# Shaping a minibinder against a conjugal transfer protein

The target is a conjugal transfer protein from Erwiniaceae, or possibly one domain of it. The site is mostly helical, with hydrophobic side chains bordered by polar groups and a short loop.

Target sequence: MAAVDPIHFESVYKLFPTLTLLQVTDACLYSTGATYREIGELRGVSSETIKKSLEAAQKRLSISGLQSLKVVFLSRLFIDLSLPISNPKCSDKVRADDFDLLLSDTRHFESLLPELPAKLVSIVLFYCSGYDMARISALTRKSADEIVKALEMAMARLKVETEHSLRQVTLARLIINLTLGSRKKKNQ

Starting binder, 63 residues: SDDERRKLIIALPAVYNIPEDLISKKDKKRALDSLQERYDKLDADNKEYKDLFEFLLDILKKR

The two are predicted to dock like this:
């Protein structure tokens, strides 16, 4: 418990403003592979307490299913982690709006999915972050039909057959770019 | 830094859990080696980060 509580997850909490601190912690640990029992051991609570915490997180995020919770949670997290931390003053009040702006700026993710035109990358990242069609439509100013066709084109170019696989391959790219990409920036 | 520590704690289990058909064994090994190298360079004074990293590594190796 002490390791989780004293760790500053401030950037993670801003990505999920409707979740409690413990819900973010539980969702983070679950999404990274810990079981209910393992999280319960770390926090000193029962596995049933963890199950209820994750169910509440799903409800507050309007996400159905633990696999979707896991992929969406990690996608938002790794999108945020892929950018340099340059402004310690941006801590609180406009977190959801900041994330929308972050995903709309395709320059941050130009090399993430080189198979796709830049316009498709934003739609894919919104989808992987759990935005529904109405929200994506409002942010991109595209119809639902245009968004569906964009996702189908992205799946075809990435050679995956399902929307779930689209989310999985995109997340894998985000994770790998975070682990290996930082070496590229230090070349002098 | 605390930012680097957060990245490593989150990335470690995520790399372990990438489906095998989405990453080659070679790239997975390179990613894990990079995480270990970056973790080894961090100041060891932060016991809470060290304990959490080792906890996650322990549960992941059981799988």

The binder's first helix lies against target Leu77, Phe78 and Leu81, and the following loop meets target Ile175 and Ile176. Its second helix passes target Thr179, and its third reaches target Glu38 and Leu42.

All structures and effects on binding here are computed, not measured. Each round makes substitutions in the working design, the best so far.

## Arg30 to Pro, Tyr49 to Phe, Phe55 to Tyr

What happens when Arg30 to Pro in helix 2 joins Tyr49 to Phe and Phe55 to Tyr in helix 3? The variant ranks far worse, with no reliable pose. Originally, Phe55 rests on target Glu38 and Leu42, while Arg30 and Tyr49 graze target Leu180 and His8, respectively. Proline may disrupt the helix, but the aromatic changes could also matter.

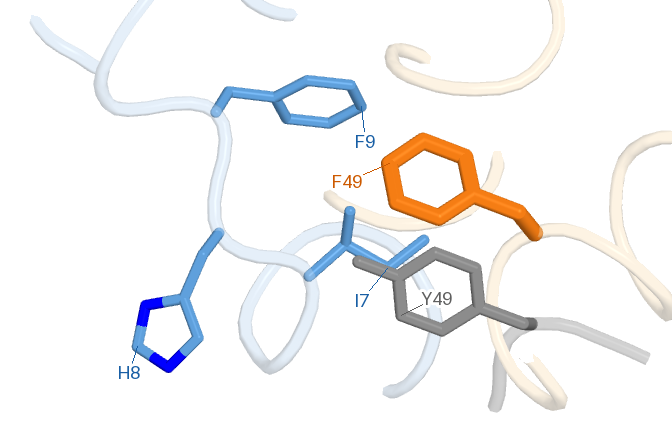
Tyr49 to Phe, overlaid on the earlier pose near target Ile7, His8 and Phe9, with the old side chain gray, the new orange and target residues blue. Dashes in these pictures mark polar contacts in a single prediction; a bond that most other predictions lack is treated as absent in the text.

## Ala11 to Ser, Ala31 to Gly

How do Ala11 to Ser in helix 1 and Ala31 to Gly in helix 2 fare? The calculation disfavors them and cannot place the binder confidently. Ala11 starts against target Phe78, and Ala31 brushes target Ile176, Thr179 and Leu180. A hydroxyl may suit the aromatic neighbor poorly, or glycine may loosen helix 2.

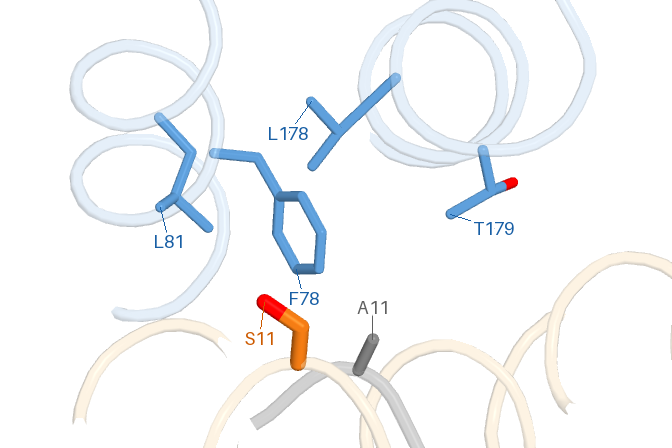
Ala11 to Ser, with target Phe78, Leu81, Leu178 and Thr179.

## Ala31 to Ser, Leu35 to Tyr, Glu48 to Lys

What about Ala31 to Ser and Leu35 to Tyr in helix 2, with Glu48 to Lys in helix 3? This is expected to be a much weaker binder. Beforehand, Leu35 leans on target Thr179 and the others make only glancing contact. Without a dependable new pose, added polarity, bulk and charge reversal all remain possible causes.

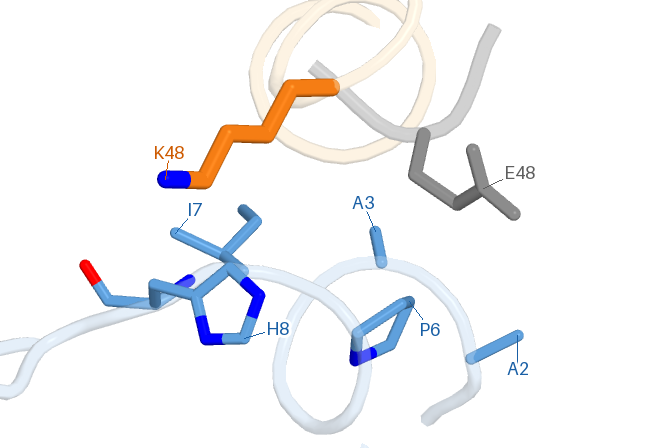
Glu48 to Lys, overlaid on the earlier pose near target Ala2, Ala3 and Ile7.

## Arg6 to Lys, Pro13 to Lys, Arg38 to Gly

Where do Arg6 to Lys and Pro13 to Lys in helix 1, plus Arg38 to Gly in helix 2, leave the design? It ranks worse, and its placement is uncertain. Initially Arg6 skims target Phe9, Pro13 meets target Thr32, and Arg38 hydrogen-bonds to the backbone of target Thr179. Losing that arginine is one plausible cost.

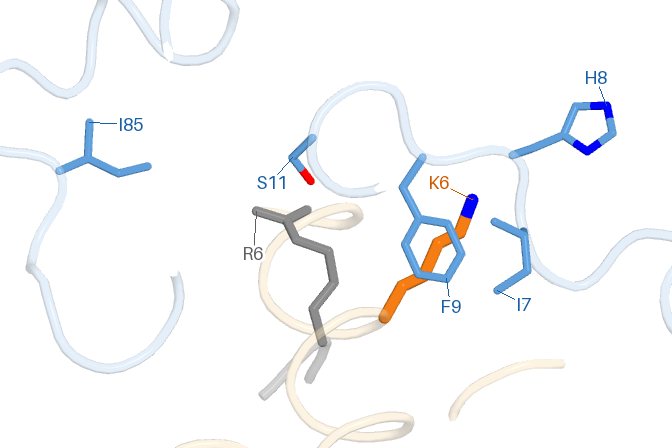
Arg6 to Lys, with target His8, Phe9, Ser11 and Ile85.

## Leu35 to Arg, Ile59 to Thr

What follows from Leu35 to Arg and, in helix 3, Ile59 to Thr? The calculation strongly disfavors the pair and yields no trustworthy pose. Leu35 had packed against target Thr179, and Ile59 against target Ala34 and Glu38. Both replacements are more polar, so lost hydrophobic packing is a reasonable inference.

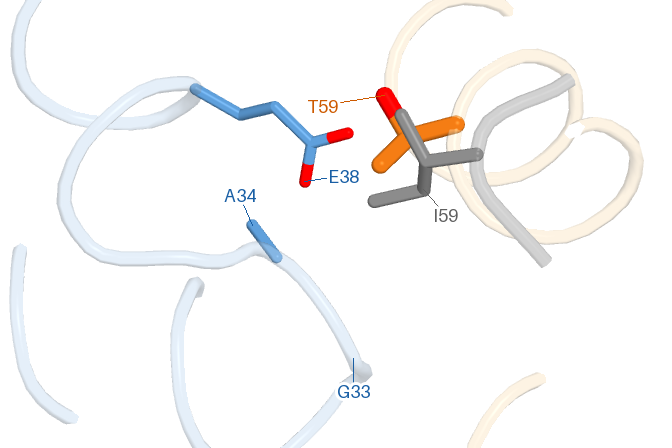
Ile59 to Thr, with target Gly33, Ala34 and Glu38.

## Ala11 to Glu, Arg63 to Lys

How does Ala11 to Glu do alongside Arg63 to Lys at the binder's end? The variant ranks about the same and is not kept. Glu11 retains target Phe78, takes over target Leu178 from binder Lys7, and hydrogen-bonds to target Thr179. Lys63 gives up arginine's salt bridge to target Glu38 and hydrogen bond to the target's Gly33 backbone. Gains and losses may cancel.

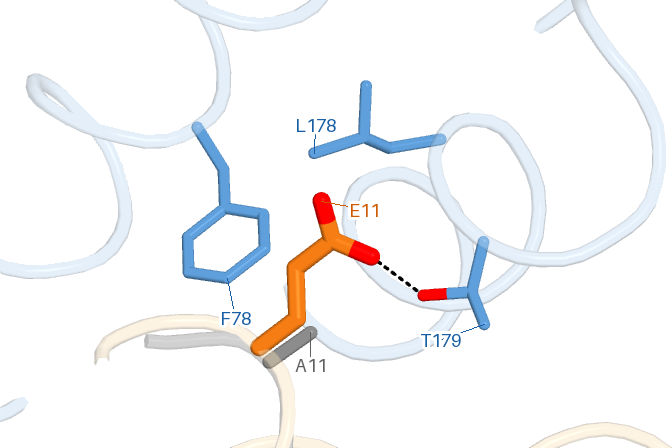
Ala11 to Glu, with target Phe78, Leu178 and Thr179.

## Ala14 to Val, Ala31 to Tyr

What comes of Ala14 to Val in helix 1 with Ala31 to Tyr? The design ranks far worse, with no convincing pose. Ala14 had nestled against target Phe78 and Ile175, with Ala31 close to target Ile176. Either larger side chain might crowd the interface.

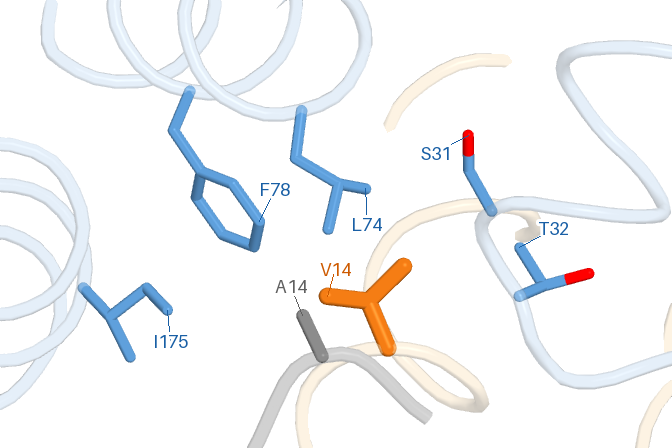
Ala14 to Val, with target Leu74, Phe78 and Ile175.

## Ala31 to Pro

And Ala31 to Pro alone? It is strongly disfavored by the calculation. Alanine only brushes the target around Thr179, and the variant cannot be placed reliably. Proline lacks the backbone hydrogen that a helix uses for bonding, so distortion of helix 2 is a likely explanation.

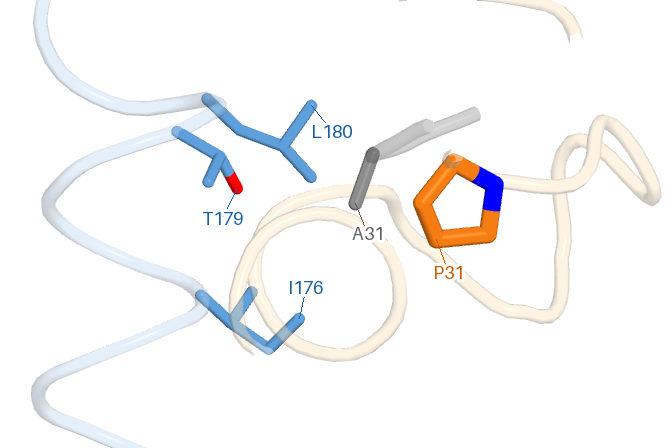
Ala31 to Pro, overlaid on the earlier pose near target Ile176, Thr179 and Leu180.

## Glu48 to Leu

What does Glu48 to Leu do? It is expected to give a weaker binder, whose pose is unresolved. Glutamate's faint contacts with target Ala2, Ala3 and Ile7 do not explain this. Since the Lys48 variant also lost ground, the acidic group may matter.

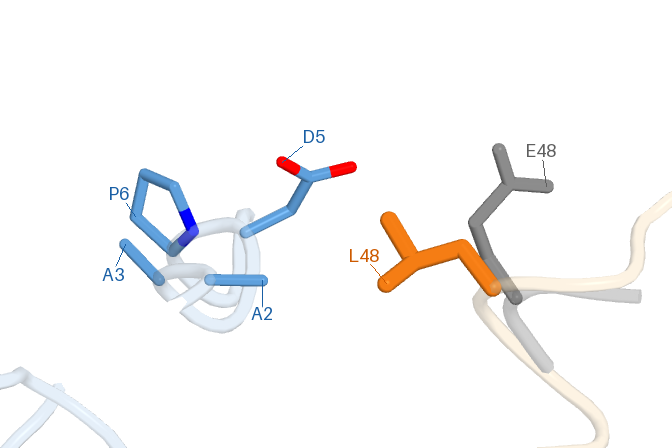
Glu48 to Leu, with target Ala2, Ala3, Asp5 and Pro6.

## Ile18 to Val

What does Ile18 to Val do in the loop after helix 1? It ranks far better and becomes the working design. Isoleucine presses on target Ile175 and Ile176, whereas valine, one carbon smaller, only grazes Ile175.

The pose shifts. Binder Asp3 and Lys7 gain target Ser11, and Lys7 trades target Leu178 for Leu77, while binder Ile10 leaves target Phe78 and Leu81. The smaller side chain probably lets helix 1 settle differently, so giving up a local contact can benefit the whole interface.

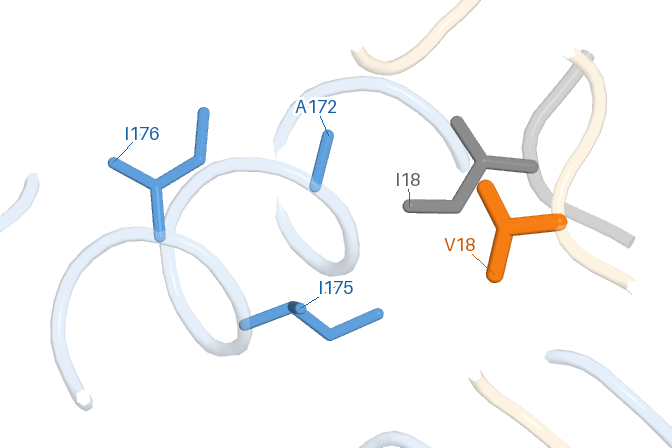
Ile18 to Val, with target Ala172, Ile175 and Ile176.

## Asp3 to Arg, Ala11 to Leu, Ile59 to His

How does this design respond to Asp3 to Arg, early in helix 1, with Ala11 to Leu and Ile59 to His? It ranks worse. Arg3 loses aspartate's hydrogen bond with target Ser11 and lies on target Ile85, near the like charge of target Arg95. Leu11 adds target Leu178 and Thr179, while His59 gives up packing on target Ala34 and Glu38.

The pose moves again, and binder Lys7 loses its salt bridge to target Asp80. Poorer charge matching may contribute, though no substitution is isolated here.

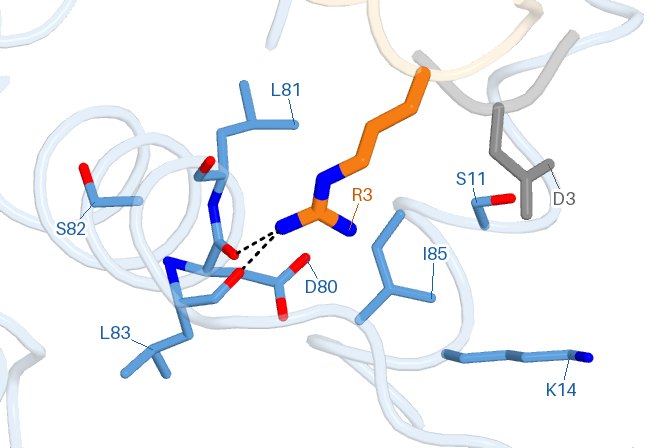
Asp3 to Arg, with target Ser11, Lys14, Asp80 and Ile85.

## Arg6 to Ile, Pro13 to Ile, Asn17 to Gln

What of Arg6 to Ile, Pro13 to Ile and Asn17 to Gln, all along helix 1? The calculation favors them, and all are carried forward. Ile6 lies against target Phe9, replacing arginine's contact with target His8 and salt bridge to target Glu10. Ile13 keeps proline's contact with target Thr32 and may make the helix more regular. The longer Gln17 hydrogen-bonds to that threonine's backbone, where Asn17 in the working design made only slight contact. The credit belongs to the set.

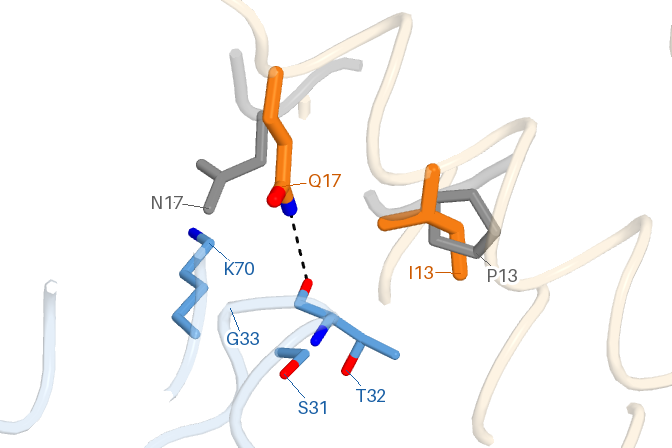
Asn17 to Gln and Pro13 to Ile, with target Ser31, Thr32, Gly33 and Lys70.

## Ile10 to Leu, Phe55 to Leu

Which way do Ile10 to Leu in helix 1 and Phe55 to Leu in helix 3 move things? The result is expected to be a stronger binder and becomes the working design. Leu10 keeps target Cys28 and exchanges target Thr32 and Leu77 for Phe9. Leu55 keeps target Leu42 but drops the ring's contacts with target Leu29, Ala34 and Glu38.

Elsewhere, binder Asp3 gains a salt bridge to target Lys14, and binder Lys7 settles against target Asp80. The reshaped hydrophobic face may seat these charges better, through either leucine or both.

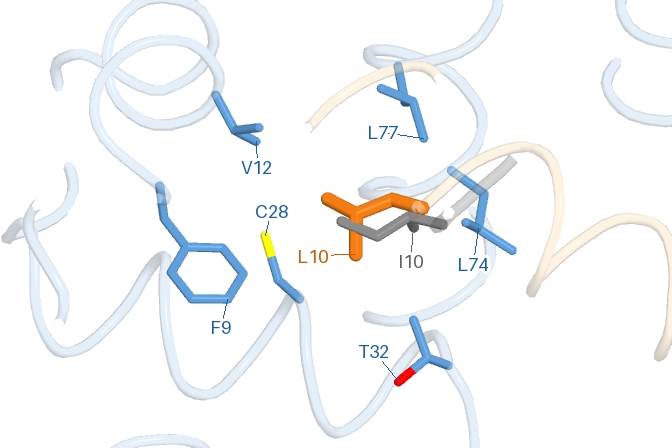
Ile10 to Leu, with target Phe9, Cys28, Thr32 and Leu77.

## Ala11 to Leu

How does Ala11 to Leu fare by itself? It ranks worse, so alanine stays. Leucine reaches beyond target Phe78 to Ile175, Leu178 and Thr179. Some neighbors gain contacts too, but binder Lys7, Leu8 and Leu10 lose their packing on target Asp80, Leu81 and Phe9, respectively. Glutamate appeared tolerable in an earlier pair and pose, so the trouble may be leucine's branched shape in this arrangement.

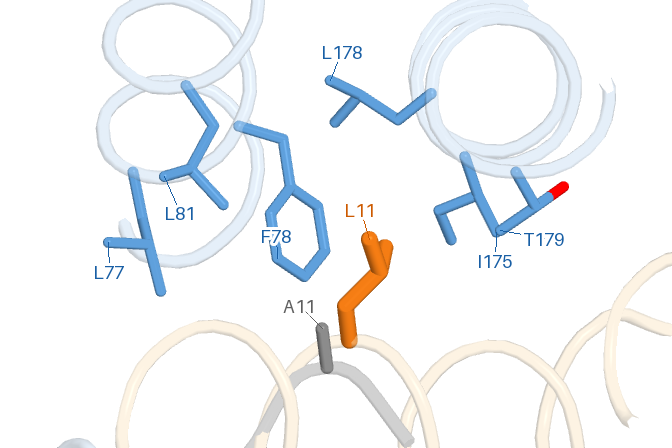
Ala11 to Leu, with target Phe78, Ile175, Leu178 and Thr179.

## Leu22 to Phe

What is the effect of Leu22 to Phe in the loop? The ranking is essentially unchanged, and leucine stays. The ring rests on target Gln168 and Ala172, which leucine only skims, but binder Ala14 loses target Phe78. One change may offset the other.

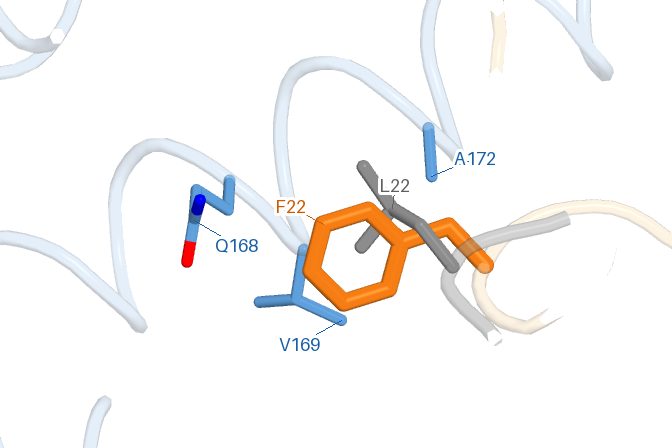
Leu22 to Phe, with target Gln168, Val169 and Ala172.

## Ile9 to Gln

Where does Ile9 to Gln in helix 1 land? It ranks about level with the working design and is not adopted. Neither side chain has a lasting contact with the target, which probably explains the indifference.

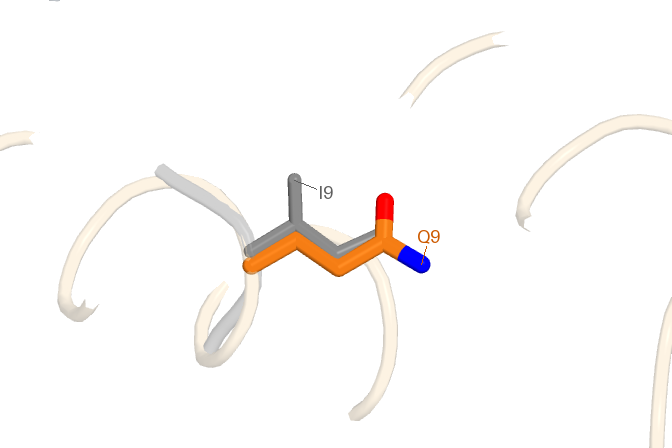
Ile9 to Gln, with no target residue near enough to draw.

## Ile9 to Gln, Ser24 to Asp, Glu54 to Gln

What if Ile9 to Gln comes with Ser24 to Asp in the loop and Glu54 to Gln in helix 3? The calculation disfavors the combination. None of these positions steadily touches the target before or after, yet binder Asp3 loses its salt bridge to target Lys14, and binder Lys7 its packing on target Asp80. Gln9 alone was neutral, suggesting an indirect effect of the other substitutions or of the combination.

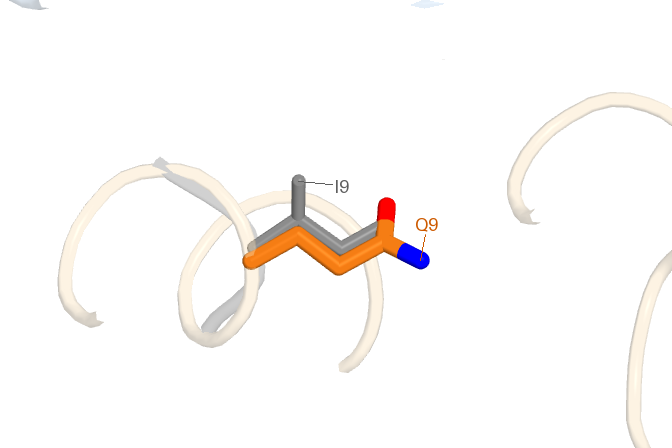
Ile9 to Gln in the combined variant, with no target residue close enough to show.

## What the predictions favor

The best design comes from the Leu10 and Leu55 round and also carries Ile6, Ile13, Gln17 and Val18. It ranks far better than the start, and its interface is predicted with confidence.

Final sequence: SDDERIKLILALIAVYQVPEDLISKKDKKRALDSLQERYDKLDADNKEYKDLFELLLDILKKR

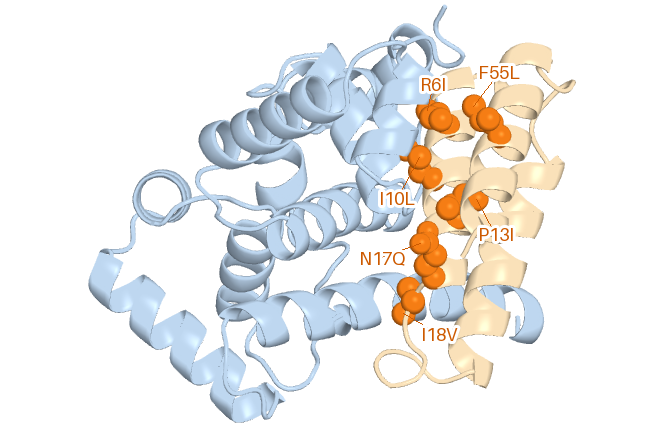
The final complex, with the target pale blue, the binder pale orange and side chains that differ from the start as orange spheres.

The predictions favor an interface carried mainly by helix 1. Aliphatic side chains at binder positions 6, 10 and 13 cover target Phe9, Val12, Cys28 and Thr32, while small Ala11 and Ala14 join Val15 against target Phe78. Polar contacts flank this strip: binder Asp3 pairs with target Lys14, Lys7 with target Asp80, and Gln17 with the target's Thr32 backbone.

The clearest single gain is valine over isoleucine at binder position 18. Toward the binder's end, the favored arrangement places acidic Glu48 at target His8, hydrophobic Leu55 and Ile59 at target Leu42 and Ala34, and Arg63 at target Glu38. Many of these preferences rest on grouped substitutions.

The predictions argue against binder Pro31, Leu11 and Leu48, each tested alone. Less certainly, they discourage any other replacement tried for Ala31, a positive charge at position 3, and more polar residues at 35 and 59. Extra contacts at one position are a poor guide here, because the seating of helix 1 as a whole appears to matter more.